# Antibody variants against a Clostridium DUF3168 protein

A surface that mixes carboxylates with hydrocarbon poses a chemical problem: a binder has to cover the nonpolar parts while compensating any charged groups that it strips of water. This site on a DUF3168 domain-containing protein from Clostridium presented such a surface to an antibody Fv. All structures and binding changes here were computed from modelled interfaces, not measured.

Target sequence: MDIIELVAESLEPLNLDVIYGWYDKNLNDTHITYLEFDNSEGEFANDEATTEEHYITVDLWTKDSSEVTILKKEIKRLLKLGGFFYQDGADQTEPQTDGSILFHITTRWLYEENL

Starting Fv: VH: EVQLVESGGGLVQPGGSLRLSCAASGFIFVLSNMNWVRQAPGKGLEWVGEIIYRLGIFTTHYAESVKGRFTISRDDSKNSLYLQMNSLKTEDTAVYYCARISRGRIRGGDGRELAFPWGQGTTVTVSS VL: DIVMTQTPLSLSVTPGQPASISCKSSQSLLDSKGINKLNWVLQKPGQSPQRLIYEASNRYSGVPDRFSGSGSGTDFTLKISRVEAEDVGVYYCMQLLGNITFGQGTKLEIK

The prefixes H: and L: mark the antibody's heavy and light chains, each numbered sequentially, and unprefixed residues belong to the target. Each mutant was built on and compared with the best design so far, called the reference.

## CDR-H1 and CDR-H3 along a helix and loop

H:I28K was a poorer predicted binder than the starting design. Neither could be placed reliably on the target, so no contacts explained the difference.

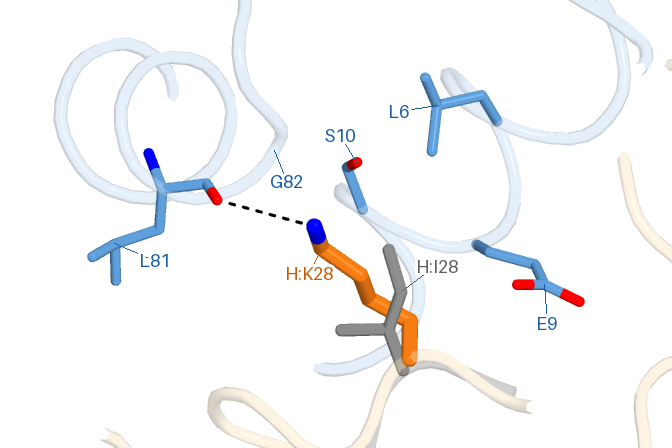
H:I28K is shown near Glu9, Ser10 and Leu81, with the old side chain gray, the new one orange and target residues blue. Throughout, dashed lines are the polar contacts of just the one model drawn; only those that persist from model to model count as bonds in the text.

H:I28L/G104F was predicted to strengthen binding greatly and became the reference. The previously uncertain complex now had a defined arrangement. H:Leu28 lay against Glu9 and Ser10, with a backbone hydrogen bond to Glu9, while H:Phe104 covered Asn15 and Leu16. A ring offers surface that glycine lacks, but neither mutation was made alone, so the credit could not be divided.

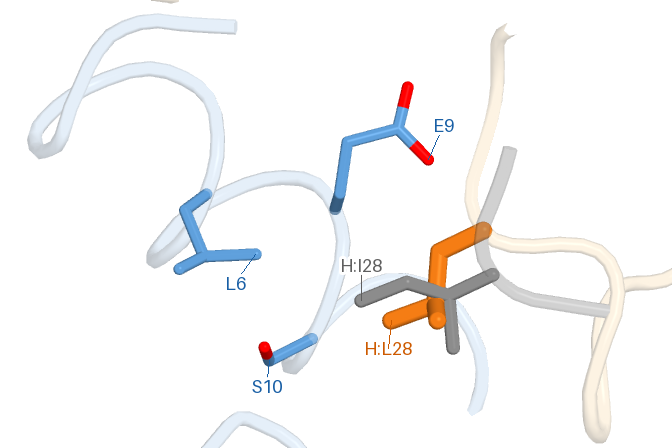
H:I28L is shown beside Leu6, Glu9 and Ser10.

H:V30M/L114R was expected to reduce affinity. H:Val30 had grazed Pro13, whereas methionine reached Leu81. H:Arg114 exchanged leucine's packing against Ala8 and Glu9 for salt bridges to Glu5 and Glu9. Meanwhile, H:Asn33 lost a hydrogen bond to Glu12 and H:Arg100 its salt bridge to Glu9, losses that may have outweighed the new charge pairs.

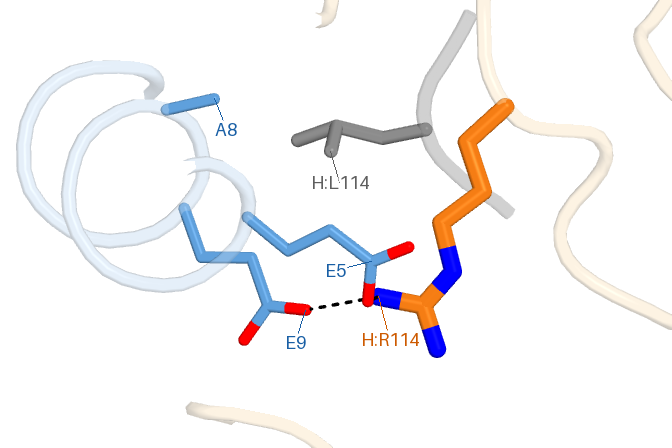
H:L114R is shown with Glu5, Ala8 and Glu9.

H:I106M gave a poorer predicted binder. Both side chains met Ala8, Glu12 and Val18, and H:Leu114 even gained contact with Glu5. The contacts offered no clear cause, although flexible methionine may cost more to hold in place.

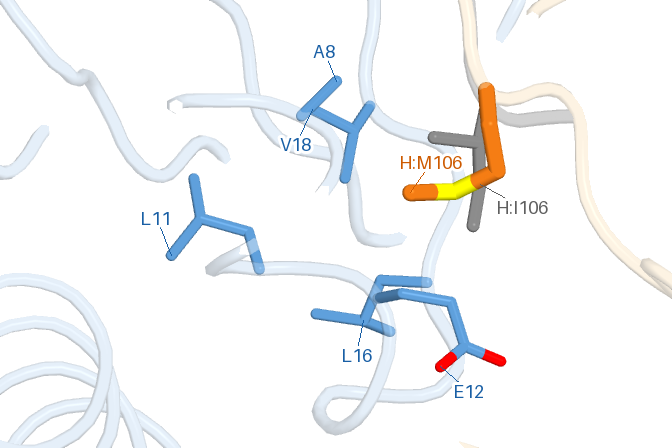
H:I106M is shown among Ala8, Glu12 and Val18.

H:F104L was predicted to weaken binding sharply. Leucine still rested on Asn15 and Leu16, suggesting that a broad, flat ring suited this loop better than a smaller, branched side chain.

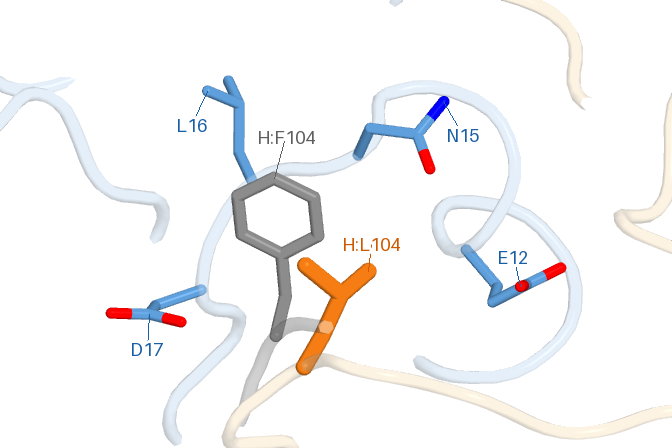
H:F104L is shown beside Asn15, Leu16 and Asp17.

## CDR-H1, CDR-H2 and the helical glutamates

With H:N33D, a large reduction in affinity was expected. Asparagine had hydrogen-bonded to Glu12 and Asn15. Aspartate has nearly the same shape but no side-chain donor, and it put a negative charge close to Glu12, probably adding repulsion to the loss of those bonds.

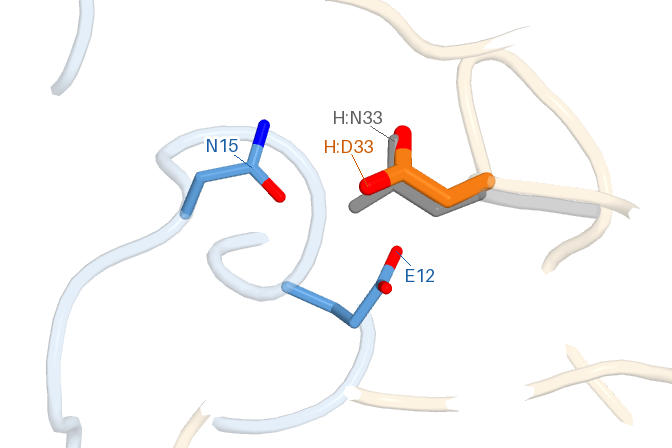
H:N33D is shown with Glu12 and Asn15.

The H:S32V mutant was a poorer predicted binder. Serine and valine alike only brushed Glu12 and Pro13. Elsewhere, H:Leu114 gained contact with Glu5, but H:Leu28 no longer packed against Glu9, H:Arg100 lost its salt bridge there, and H:Asn33 lost a hydrogen bond to Glu12. The bulkier residue may have disturbed how the loop sat.

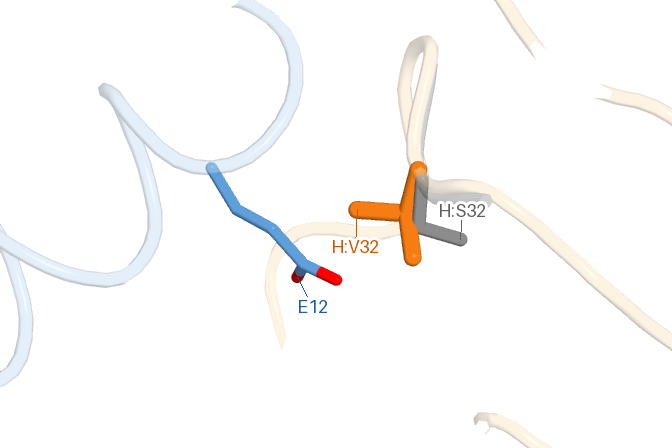
H:S32V is shown near Glu12.

H:Y53I was expected to reduce affinity severely. In CDR-H2, tyrosine had lain against Pro13 and Glu74 and hydrogen-bonded to Glu74 and Arg77. With isoleucine, the model found no dependable binding arrangement, plausibly because both the ring and its hydroxyl were gone.

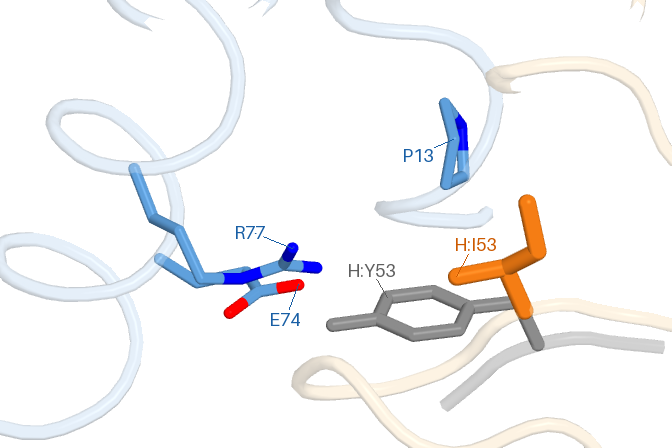
H:Y53I is shown with Pro13, Glu74 and Arg77.

H:N33R/L114H produced a much poorer predicted binder. H:Arg33 kept a hydrogen bond to Asn15 but, despite its complementary charge, lost those to Glu12. H:His114 touched and hydrogen-bonded to Glu5 in place of leucine's contacts with Ala8 and Glu9, and H:Arg107 gained a backbone bond to Tyr20. Losing the Glu12 bonds was a plausible cause, as with H:N33D, though either mutation could have contributed.

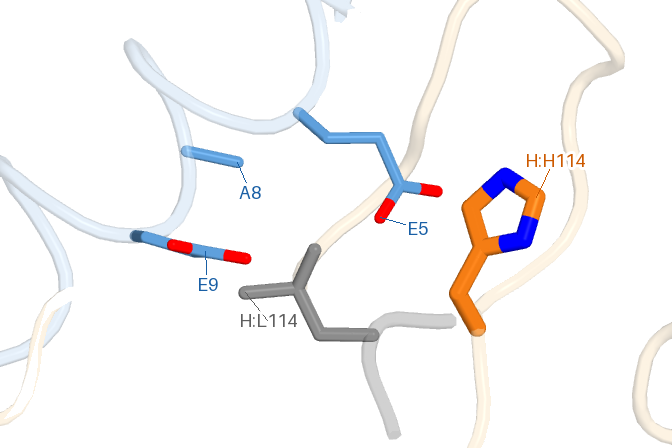
H:L114H is shown beside Glu5, Ala8 and Glu9.

## CDR-H3 around the strand edge

H:F104W left predicted binding about the same, and the reference kept phenylalanine. Tryptophan preserved the packing against Asn15 and Leu16 and added a hydrogen bond to the Asn15 backbone, while H:Leu114 picked up Glu5. Either aromatic side chain apparently sufficed, with the extra bond perhaps only replacing one to water.

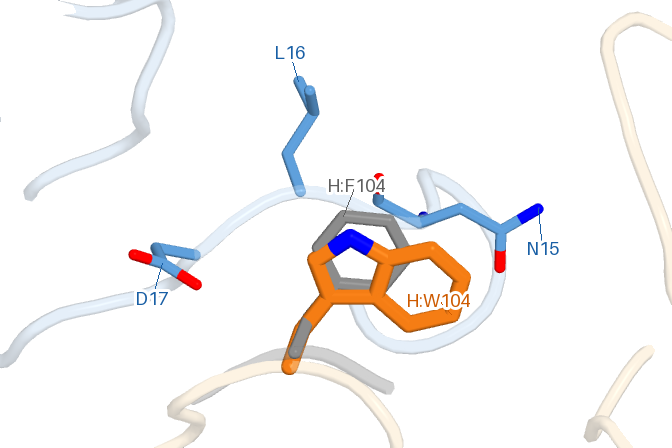
H:F104W is shown with Asn15, Leu16 and Asp17.

For H:F104L/R107I, binding was predicted to weaken greatly. H:Leu104 met Glu12 and Val18 instead of Asn15 and Leu16. H:Ile107 stayed against Ile19 but lacked arginine's backbone bonds to Val18 and Tyr34. H:Arg112 gained a salt bridge to Asp2, and H:Leu114 replaced H:Ile106 against Glu12, suggesting a shifted loop. Since H:F104L alone had been very costly, the loss could not be assigned to H:R107I.

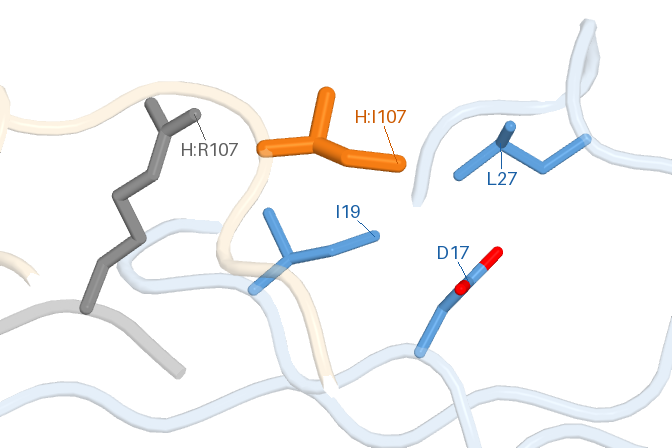
H:R107I is shown near Asp17, Ile19 and Leu27, with the old binder laid onto the new pose.

H:G108P made little difference to expected affinity and was not kept. Glycine had skimmed Ile4, Tyr20 and Tyr34, and proline extended these slight contacts to Glu5 and Ala8. H:Arg107 gained a backbone bond to Tyr20 but lost the one to Tyr34, H:Arg112 reached Asp2 and Ile4, and H:Ile106 lost its packing against Ala8 and Glu12. The gains and losses may have cancelled.

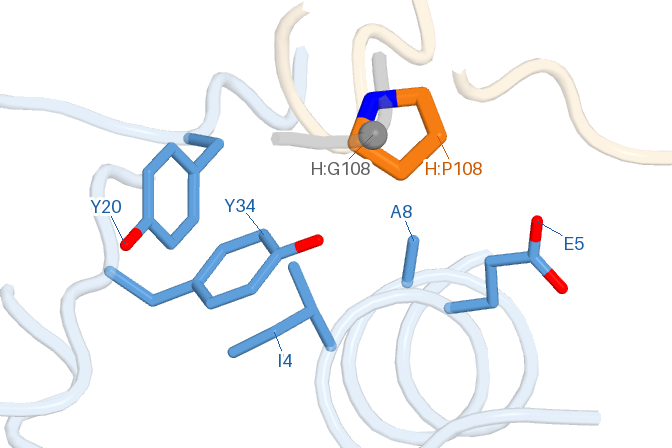
H:G108P is shown among Ile4, Glu5, Ala8, Tyr20 and Tyr34.

H:R107I alone was expected to enhance affinity and was carried forward. Isoleucine retained the Ile19 contact and the backbone bonds to Val18 and Tyr34, and it also paired with the backbone of Tyr20. Its β-branched side chain may have favored an extended conformation while suiting nonpolar Ile19. The Tyr20 bond was probably not the whole explanation, having also appeared in mutants that did not improve.

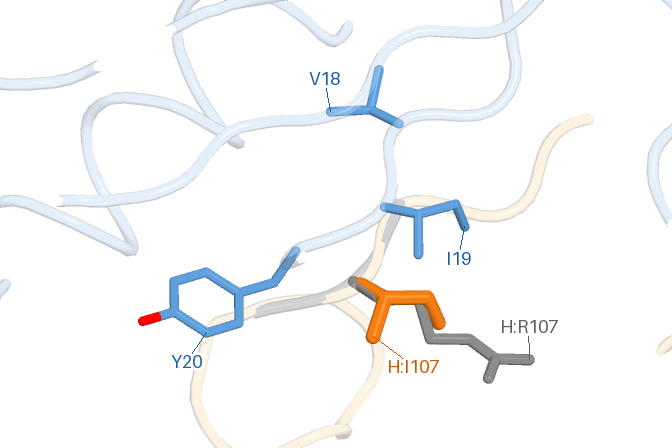
H:R107I is shown alongside Val18, Ile19 and Tyr20.

Adding H:G108L gave a better predicted binder, which became the reference. Where glycine had only skimmed Tyr20 and Tyr34, leucine settled against Glu5, possibly using the hydrocarbon part of that glutamate. Proline had made only slight contact there, which may explain the different outcomes.

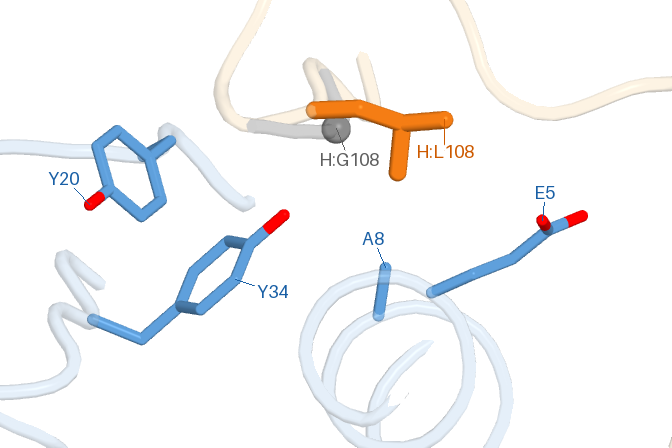
H:G108L is shown with Glu5, Ala8, Tyr20 and Tyr34.

On this reference, H:F104L was predicted to weaken binding, though less severely than before. Leucine kept phenylalanine's partners, Asn15 and Leu16, again suggesting a preference for an aromatic surface.

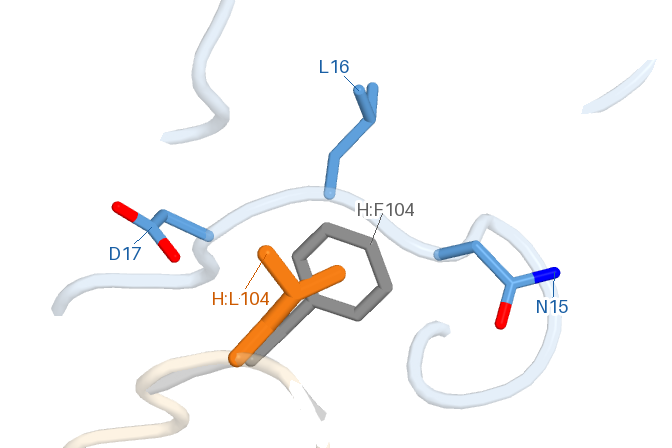
H:F104L is shown near Asn15, Leu16 and Asp17.

## The whole interface

The best design carried H:I28L/G104F/R107I/G108L. It was a far better predicted binder than the start, with a confidently modelled interface.

Final Fv: VH: EVQLVESGGGLVQPGGSLRLSCAASGFLFVLSNMNWVRQAPGKGLEWVGEIIYRLGIFTTHYAESVKGRFTISRDDSKNSLYLQMNSLKTEDTAVYYCARISRFRIILGDGRELAFPWGQGTTVTVSS VL: DIVMTQTPLSLSVTPGQPASISCKSSQSLLDSKGINKLNWVLQKPGQSPQRLIYEASNRYSGVPDRFSGSGSGTDFTLKISRVEAEDVGVYYCMQLLGNITFGQGTKLEIK

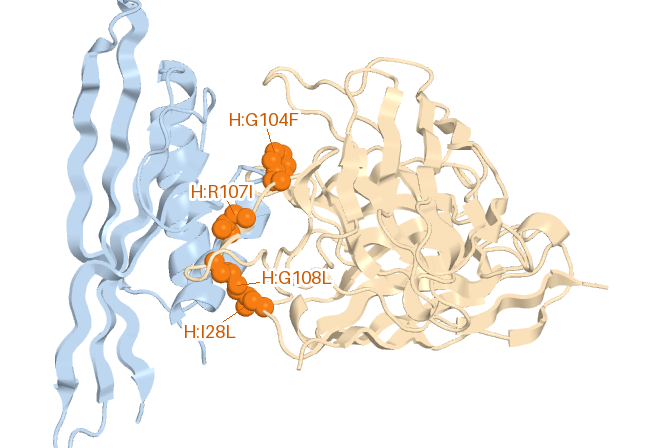
The final complex is shown with the target pale blue, the binder pale orange and the side chains that differ from the start as orange spheres.

The heavy chain supplied nearly all of the interface, with L:Lys33 adding contact to Asp29. H:Arg100 and H:Arg105 formed salt bridges to Glu12 and Asp17, but neither was varied.

The predictions favored an aromatic ring at H:104 over Asn15 and Leu16, a neutral amide at H:33 bonding to Glu12 and Asn15, and tyrosine at H:53 reaching Glu74 and Arg77. In CDR-H3, they preferred isoleucine at H:106 and H:107, backbone pairing with Val18 and Tyr20, and leucine at H:108 against Glu5. Leucines at H:28 and H:114 fitted the helix, although their support came only from paired mutations.

They disfavored a negative charge beside Glu12, aliphatic replacements for the rings at H:53 and H:104, valine at H:32 and methionine at H:106. No mutant that added lysine or arginine improved, despite the acidic surface. Overall, the predictions favored adding well-fitted nonpolar side chains while preserving the hydrogen bonds already in place.